Fitting a nanobody to a regulator of ribonuclease activity B domain

A surface that mixes aromatic rings with charged groups poses a double problem: a binder must cover the rings while replacing the water it strips from the charges. Such a site, formed mainly by strands and a neighboring loop, was presented by a regulator of ribonuclease activity B domain-containing protein from Hyphomicrobiales. All structures and outcomes described here were computed, and none was measured.

Target sequence: MLRRLFPLCMAFVSSVMPVVGSTAMSNDFEKNEEVRQILRKQGDDSRTARVVQHYAYFQTSEARDLYRDFLFARGYKVDRESHQDPYFNPWGIVFSKVQVPNDIDVETEELDINAAKFGGEYDGWESGIVRSP

Starting nanobody: QVQLVESGGGSAQPGGSLRLSCAVSGSISGILAMGWFRQAPGKQRELVARIRGFSGKTNYADSVKGRFTISRDNGWNTVYLQSNSLKPEDSAVYYCNVLDDDPSTGIVYEYWGQGTQVTVSS

Computed backbone of the complex, before any changes:
Amino acid sequence: MLRRLFPLCMAFVSSVMPVVGSTAMSNDFEKNEEVRQILRKQGDDSRTARVVQHYAYFQTSEARDLYRDFLFARGYKVDRESHQDPYFNPWGIVFSKVQVPNDIDVETEELDINAAKFGGEYDGWESGIVRSP
Amino acid sequence: QVQLVESGGGSAQPGGSLRLSCAVSGSISGILAMGWFRQAPGKQRELVARIRGFSGKTNYADSVKGRFTISRDNGWNTVYLQSNSLKPEDSAVYYCNVLDDDPSTGIVYEYWGQGTQVTVSS
Repeated sequence: MLRRLFPLCMAFVSSVMPVVGSTAMSNDFEKNEEVRQILRKQGDDSRTARVVQHYAYFQTSEARDLYRDFLFARGYKVDRESHQDPYFNPWGIVFSKVQVPNDIDVETEELDINAAKFGGEYDGWESGIVRSP
Repeated sequence: QVQLVESGGGSAQPGGSLRLSCAVSGSISGILAMGWFRQAPGKQRELVARIRGFSGKTNYADSVKGRFTISRDNGWNTVYLQSNSLKPEDSAVYYCNVLDDDPSTGIVYEYWGQGTQVTVSS
């Protein structure tokens, strides 16, 4: 069955406006803004599309496989998978998609929520430098 | 070459505190995680605490939850373990560990420190 996705910002907007700064989305926004500030210091205003690479980790390979299916449905490419003893959530997945870092917050929220749904964790993202004209 | 050097070990009384430090030097590409492990005589090495490189999310072994806190500086030059309410069963050699990801090759390197002894008197 195809997954039904409502626009995350529409579903989240009803809860975000009165409590901005107290939600997981507010915390994730600040982490994303930190990465964007690092890019900005390198002459990259975060407004150009480029490959963005993401990191997530799971308690079992089965949970990671479920997350991989979710990622494919969203157009991500899986770059690599790993099993890193001795950490909690040792089943890692690195995945990528062409995205605009200035516009990424809704997508990273979705990545975070779905990783948690399968008992894992979304760790964040990085990208190469794309200097502004 | 990456080097990890632990410090801050020593002797403590039950209920006391120690702060362990791990200084990280060398060429690091991208820290996926840093962690503290410990090994008591005759026991397997166990994970004590972990911090993720991008999110800063932390996890703890059940035996230390509420008593130990892992943290790091902004530049990832040093990772700390604040060890409070120490018990004799916390006596062990504590090791710092770093997972370093080279995104250009996809190779993850694992580095270990030499260890620092923590002894809590009974």

Numbering ran sequentially along each chain, without an antibody scheme. At the start, the binder's CDR2 lay against target residues Glu121 to Glu126, while framework and CDR residues gathered around the target loop bearing Tyr87 and Phe88. Each variant carried mutations in the current lead, the best nanobody up to that point.

The first variant changed isoleucine 107 to threonine, at a CDR3 position with no lasting contact to the target. Predicted binding was stronger, and this became the current lead. Thr107 made no steady contact either, so although the binder shifted on the target, the contacts did not explain the gain.

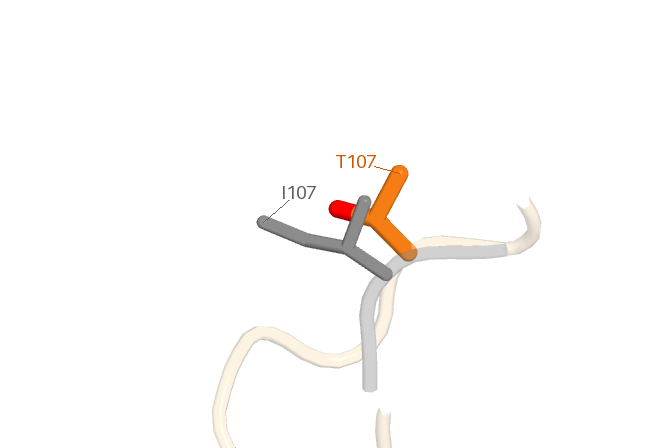
Isoleucine 107 to threonine, with the old binder laid onto the new pose and no target residue near enough to draw; close-ups show old side chains gray, new ones orange and target residues blue. Only one of the repeated predictions is pictured each time, with dashes for its possible hydrogen bonds; the discussion ignores those that don't recur across predictions.

Phenylalanine 54 to tyrosine altered a CDR2 ring that rested against the target's Tyr55, Asp123 and Glu126, in a residue whose backbone hydrogen-bonded to Asp123. The mutation was computed to be highly unfavorable and was dropped. In a shifted pose, the tyrosine touched target Pro7, Tyr55 and Glu126 but lost both interactions with Asp123. The added hydroxyl may have been hard to accommodate in the original seat.

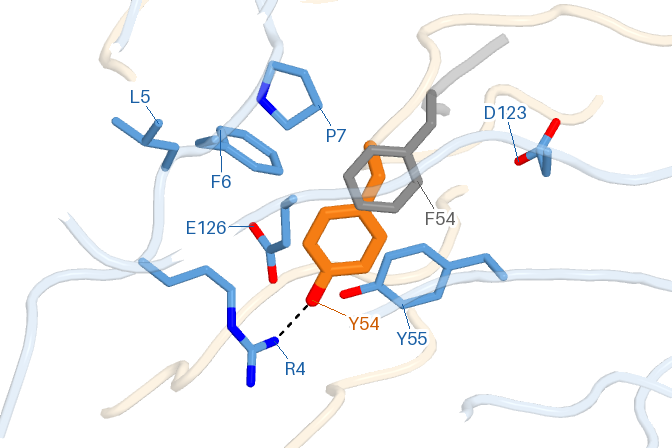
Phenylalanine 54 to tyrosine, with target Pro7, Tyr55, Asp123 and Glu126.

The next variant combined phenylalanine 54 to asparagine, removing the same ring, with proline 103 to tryptophan in CDR3, where the proline had grazed target Arg80. Predicted binding was far weaker, and the lead stood. Asn54 held target Asp123 but lost Tyr55 and Glu126, while Trp103 spread over target Gln53, Tyr55, Arg80 and Val94. The pose moved, and the binder's Leu32 also left Tyr55. Disrupted packing around that tyrosine was a plausible cause, though neither mutation could be singled out.

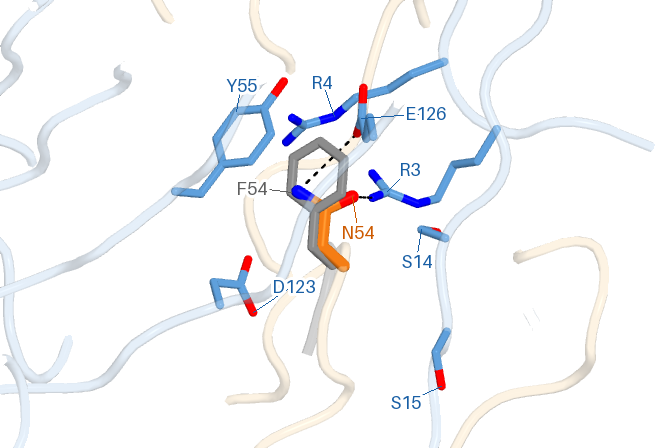
Phenylalanine 54 to asparagine, with target Tyr55, Asp123 and Glu126.

Isoleucine 31 to valine came with glycine 53 to valine. The CDR1 isoleucine had leaned on target Phe6, and the CDR2 glycine had brushed target Asp123. Together they were predicted to weaken binding greatly and were discarded. The variant could not be placed reliably on the target, leaving no contacts to explain the loss.

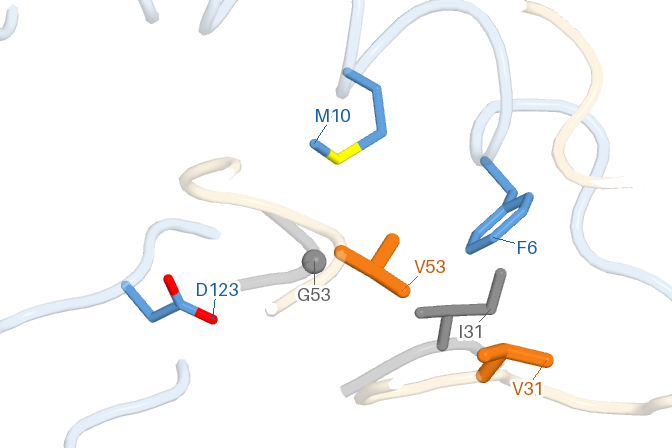
Glycine 53 to valine and isoleucine 31 to valine, with target Phe6, Met10 and Asp123.

Arginine 52 to methionine was paired with leucine 99 to isoleucine. The CDR2 arginine had formed a salt bridge with target Glu121, hydrogen-bonded to the backbone of Phe88 and Asn89, and lain against Tyr57 and Asp123. The CDR3 leucine had touched target Gln84 and Tyr87. The pair was computed to be strongly unfavorable and was not kept. No dependable pose emerged. Methionine could not supply arginine's charge or hydrogen-bond donors, a likely cost, but the isoleucine may also have contributed.

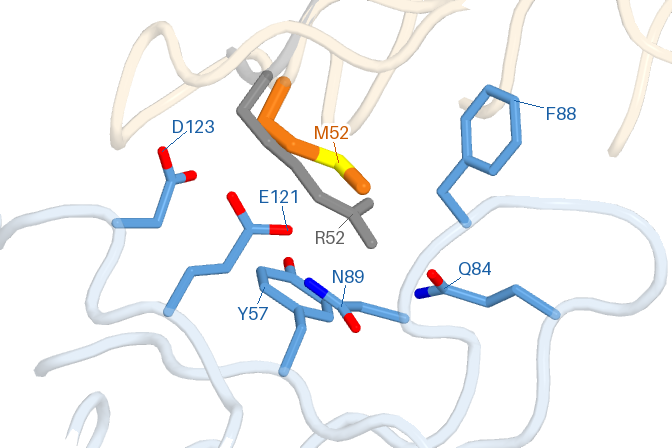
Arginine 52 to methionine, with the variant laid onto the earlier pose beside target Tyr57, Phe88, Asn89, Glu121 and Asp123.

Arginine 52 to proline replaced the same side chain, alongside asparagine 59 to lysine at a CDR2 contact with target Phe88. Predicted binding was much weaker, and the lead was unchanged. The binding geometry was uncertain. Loss of the arginine's bonds, backbone strain from proline or the lysine's charge could each have mattered.

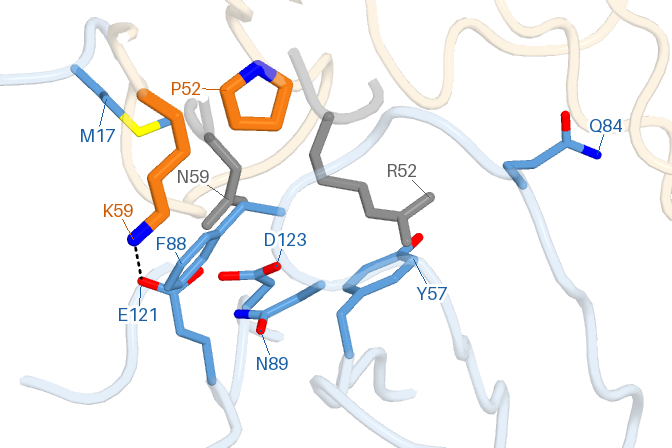
Arginine 52 to proline and asparagine 59 to lysine, with target Tyr57, Phe88, Glu121 and Asp123.

Glutamate 110 to alanine shortened a CDR3 residue that had only skimmed target Asp85. It was predicted to weaken binding sharply and was set aside. No convincing pose was found. So slight a contact did not explain the loss; perhaps the glutamate supported the shape of CDR3.

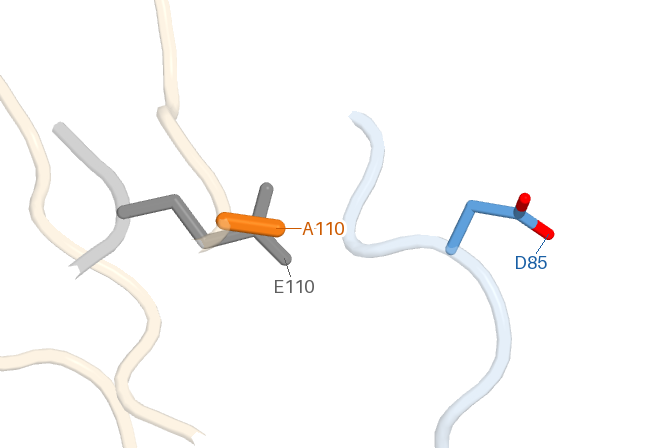
Glutamate 110 to alanine, with target Asp85.

Phenylalanine 54 to glutamine put a flexible amide in place of the ring beside target Tyr55, Asp123 and Glu126. This was computed to be very unfavorable, so phenylalanine stayed. With the pose altered, glutamine retained Tyr55 and both interactions with Asp123, and traded Glu126 for Gly124. Because so much contact survived, the penalty probably reflected the cost of burying a polar group.

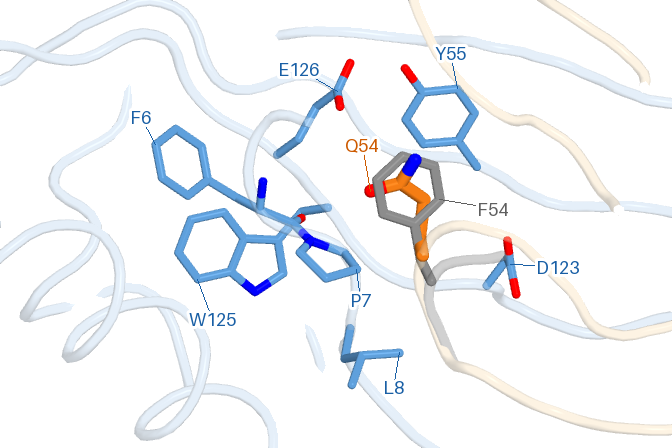
Phenylalanine 54 to glutamine, with target Tyr55, Asp123, Trp125 and Glu126.

Glycine 53 to serine, at the edge of target Asp123, was combined with tyrosine 109 to aspartate, at a CDR3 position lacking any persistent contact. Predicted binding was about the same, and neither was adopted. Despite a change in pose, the serine still only brushed Asp123 and the aspartate found no steady partner, consistent with two peripheral side chains.

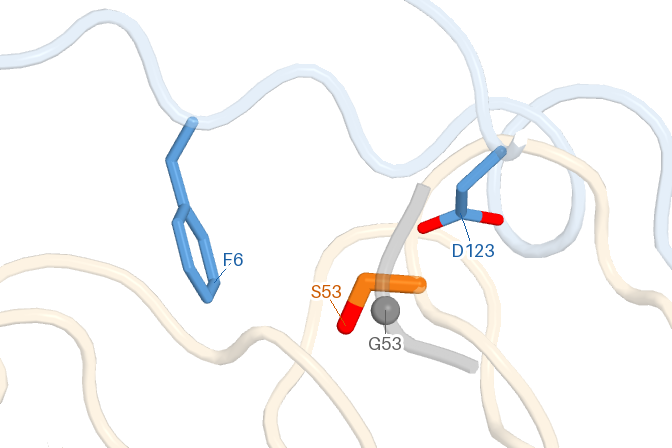
Glycine 53 to serine, with target Phe6 and Asp123.

Arginine 50 to asparagine replaced a CDR2 residue that lay against target Tyr87 and formed a salt bridge with Glu121. The mutation was predicted to strengthen binding and entered the lead. Asn50 touched Tyr87 and Phe88 and hydrogen-bonded to the Phe88 backbone. As the binder resettled, its Phe54 reached target Gly124 and Trp125, and its Asn97 gained a backbone hydrogen bond to Tyr87. The shorter side chain may have allowed a closer fit, worth more than a bridge to a glutamate already paired with binder Arg52.

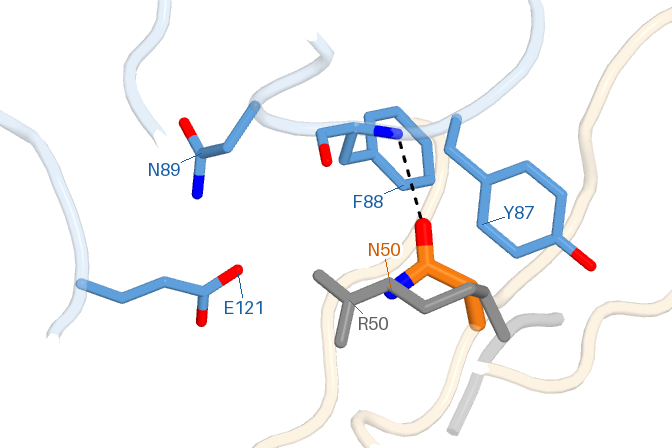
Arginine 50 to asparagine, with target Tyr87, Phe88, Asn89 and Glu121.

Phenylalanine 54 to leucine exchanged a ring that by then touched target Met10, Tyr55 and Asp123 through Glu126. It was computed to be favorable and was carried forward. Leucine gave up Met10 and Glu126 but kept the rest, including the backbone hydrogen bond to Asp123. Set beside tyrosine, asparagine and glutamine, this suggested that the position needed a nonpolar side chain, though not necessarily an aromatic one.

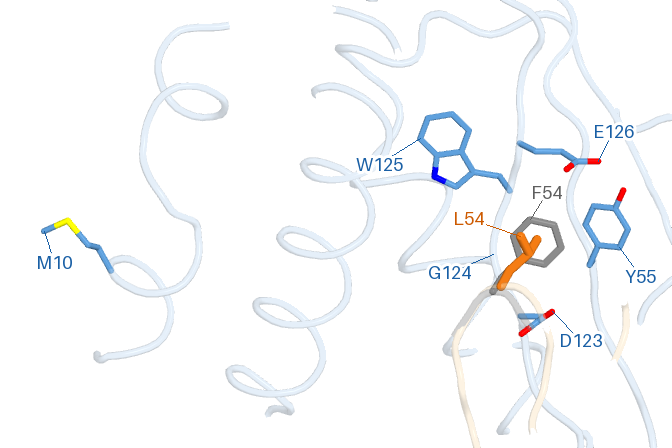
Phenylalanine 54 to leucine, with target Met10, Tyr55 and Asp123 through Glu126.

Alanine 33 to leucine in CDR1 and asparagine 59 to leucine changed residues touching target Tyr87 and Phe88, respectively. Predicted binding was essentially unchanged, and the lead was retained. Each leucine kept its predecessor's partner. Target Tyr87 gained a hydrogen bond with binder Glu110 but lost its contact with Asn50 and its bonds to the backbone of Gly35 and Asn97, changes that may have offset one another.

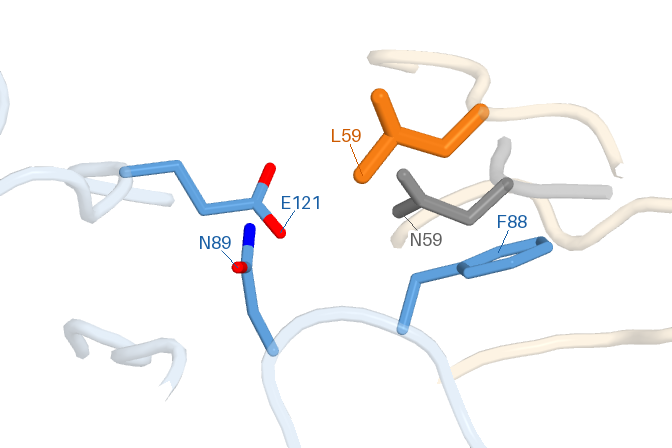
Asparagine 59 to leucine, with target Phe88, Asn89 and Glu121.

Asparagine 50 to arginine restored the original residue where the amide had engaged target Tyr87 and Phe88. Predicted binding was far weaker, so asparagine remained. Arginine touched both rings and regained the salt bridge to target Glu121, but lacked the hydrogen bond to the Phe88 backbone. An extra ion pair apparently did not repay the cost of housing a long, charged side chain there.

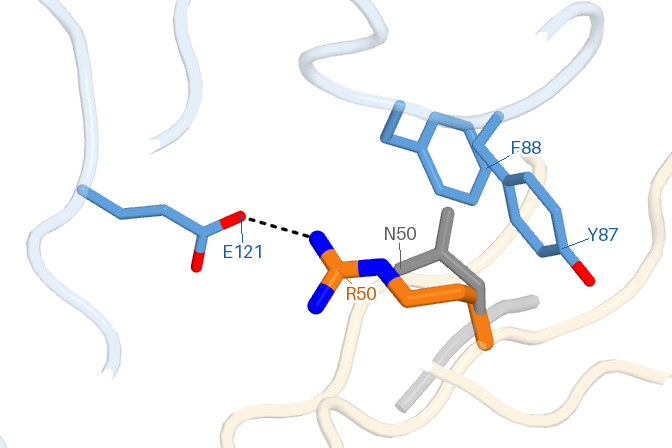
Asparagine 50 to arginine, with target Tyr87, Phe88 and Glu121.

Isoleucine 28 to alanine trimmed a CDR1 residue with no regular target contact. It was computed to be roughly neutral and was not taken up. The pose shifted, but alanine likewise stayed clear of the target, which probably explained the tolerance.

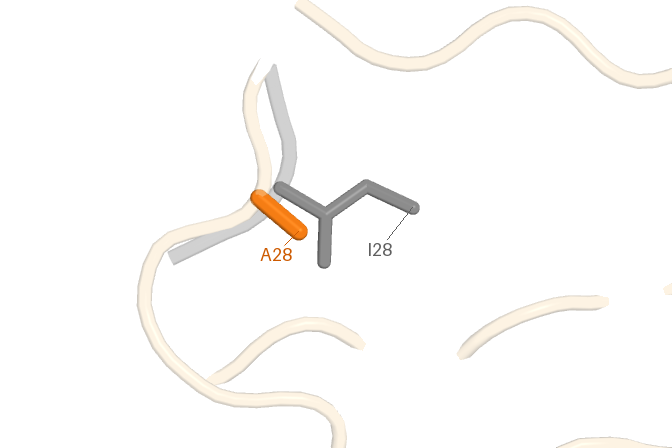
Isoleucine 28 to alanine, with no target residue near enough to draw.

Leucine 99 to isoleucine was then made alone, at the contact with target Gln84 and Tyr87. It was predicted to weaken binding, and leucine was kept. Isoleucine touched the same residues in a shifted pose, so the contacts offered no explanation. Branching nearer the backbone may have fitted less well.

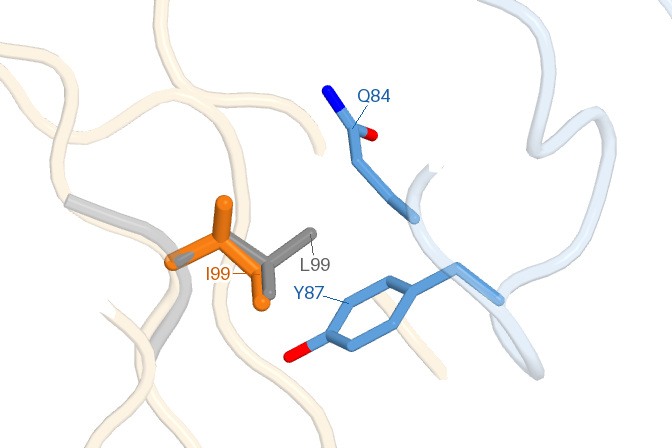
Leucine 99 to isoleucine, with the old binder laid onto the new pose beside target Gln84 and Tyr87.

Glycine 35 to histidine accompanied aspartate 100 to serine. The CDR1 glycine had hydrogen-bonded through its backbone to target Tyr87, whereas the CDR3 aspartate had no stable target partner. Predicted binding was stronger, and both joined the lead. His35 lay against Tyr87, and Ser100 made no steady contact. In the adjusted pose, binder Glu110 hydrogen-bonded to Tyr87, the binder's Pro103 backbone bonded to target Arg80, and binder Arg52 pressed against target Glu121. Binder Ala33 and Asn50 left Tyr87, and Asn50 lost its bond to the Phe88 backbone. Histidine may have filled space beside the tyrosine, but the two mutations were never separated.

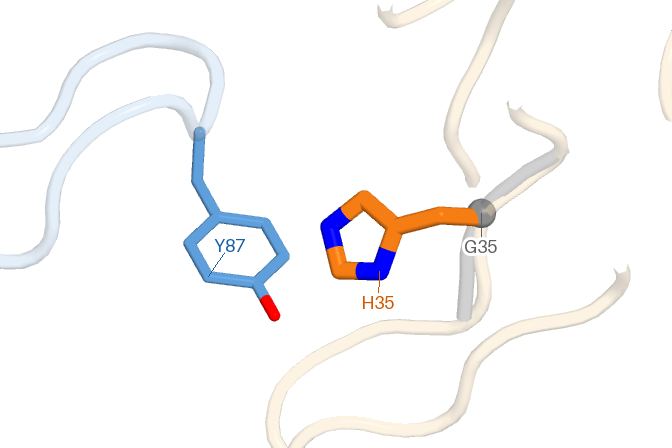
Glycine 35 to histidine, with the old binder laid onto the new pose beside target Tyr87.

That variant was the best overall, carrying His35, Asn50, Leu54, Ser100 and Thr107. Its interface was confidently modelled, and its predicted binding was far stronger than that of the starting nanobody.

Final nanobody: QVQLVESGGGSAQPGGSLRLSCAVSGSISGILAMHWFRQAPGKQRELVANIRGLSGKTNYADSVKGRFTISRDNGWNTVYLQSNSLKPEDSAVYYCNVLSDDPSTGTVYEYWGQGTQVTVSS

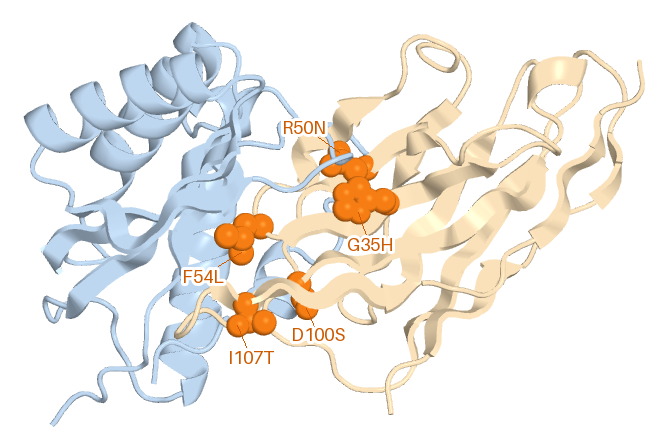
The final complex, with the target pale blue, the binder pale orange and side chains that differ from the start as orange spheres.

The predictions favored a binder that gripped both strands and loop. Along the strands, they favored nonpolar leucine at binder position 54 against target Tyr55 and Asp123 to Trp125, with binder Arg52 paired to target Glu121. Binder Ser55, Lys57 and Asp101 made polar links to target Asp123, Asp112 and Arg80, respectively, but were never varied. Around target Tyr87 and Phe88, the favored binder offered compact, neutral Asn50 and hydrophobic Leu99, together with His35, Phe37, Leu47, Asn97 and Glu110. The predictions argued against polar groups at binder position 54, arginine at 50, isoleucine at 99 and alanine at 110, and, on the evidence of paired mutations only, against replacing Arg52.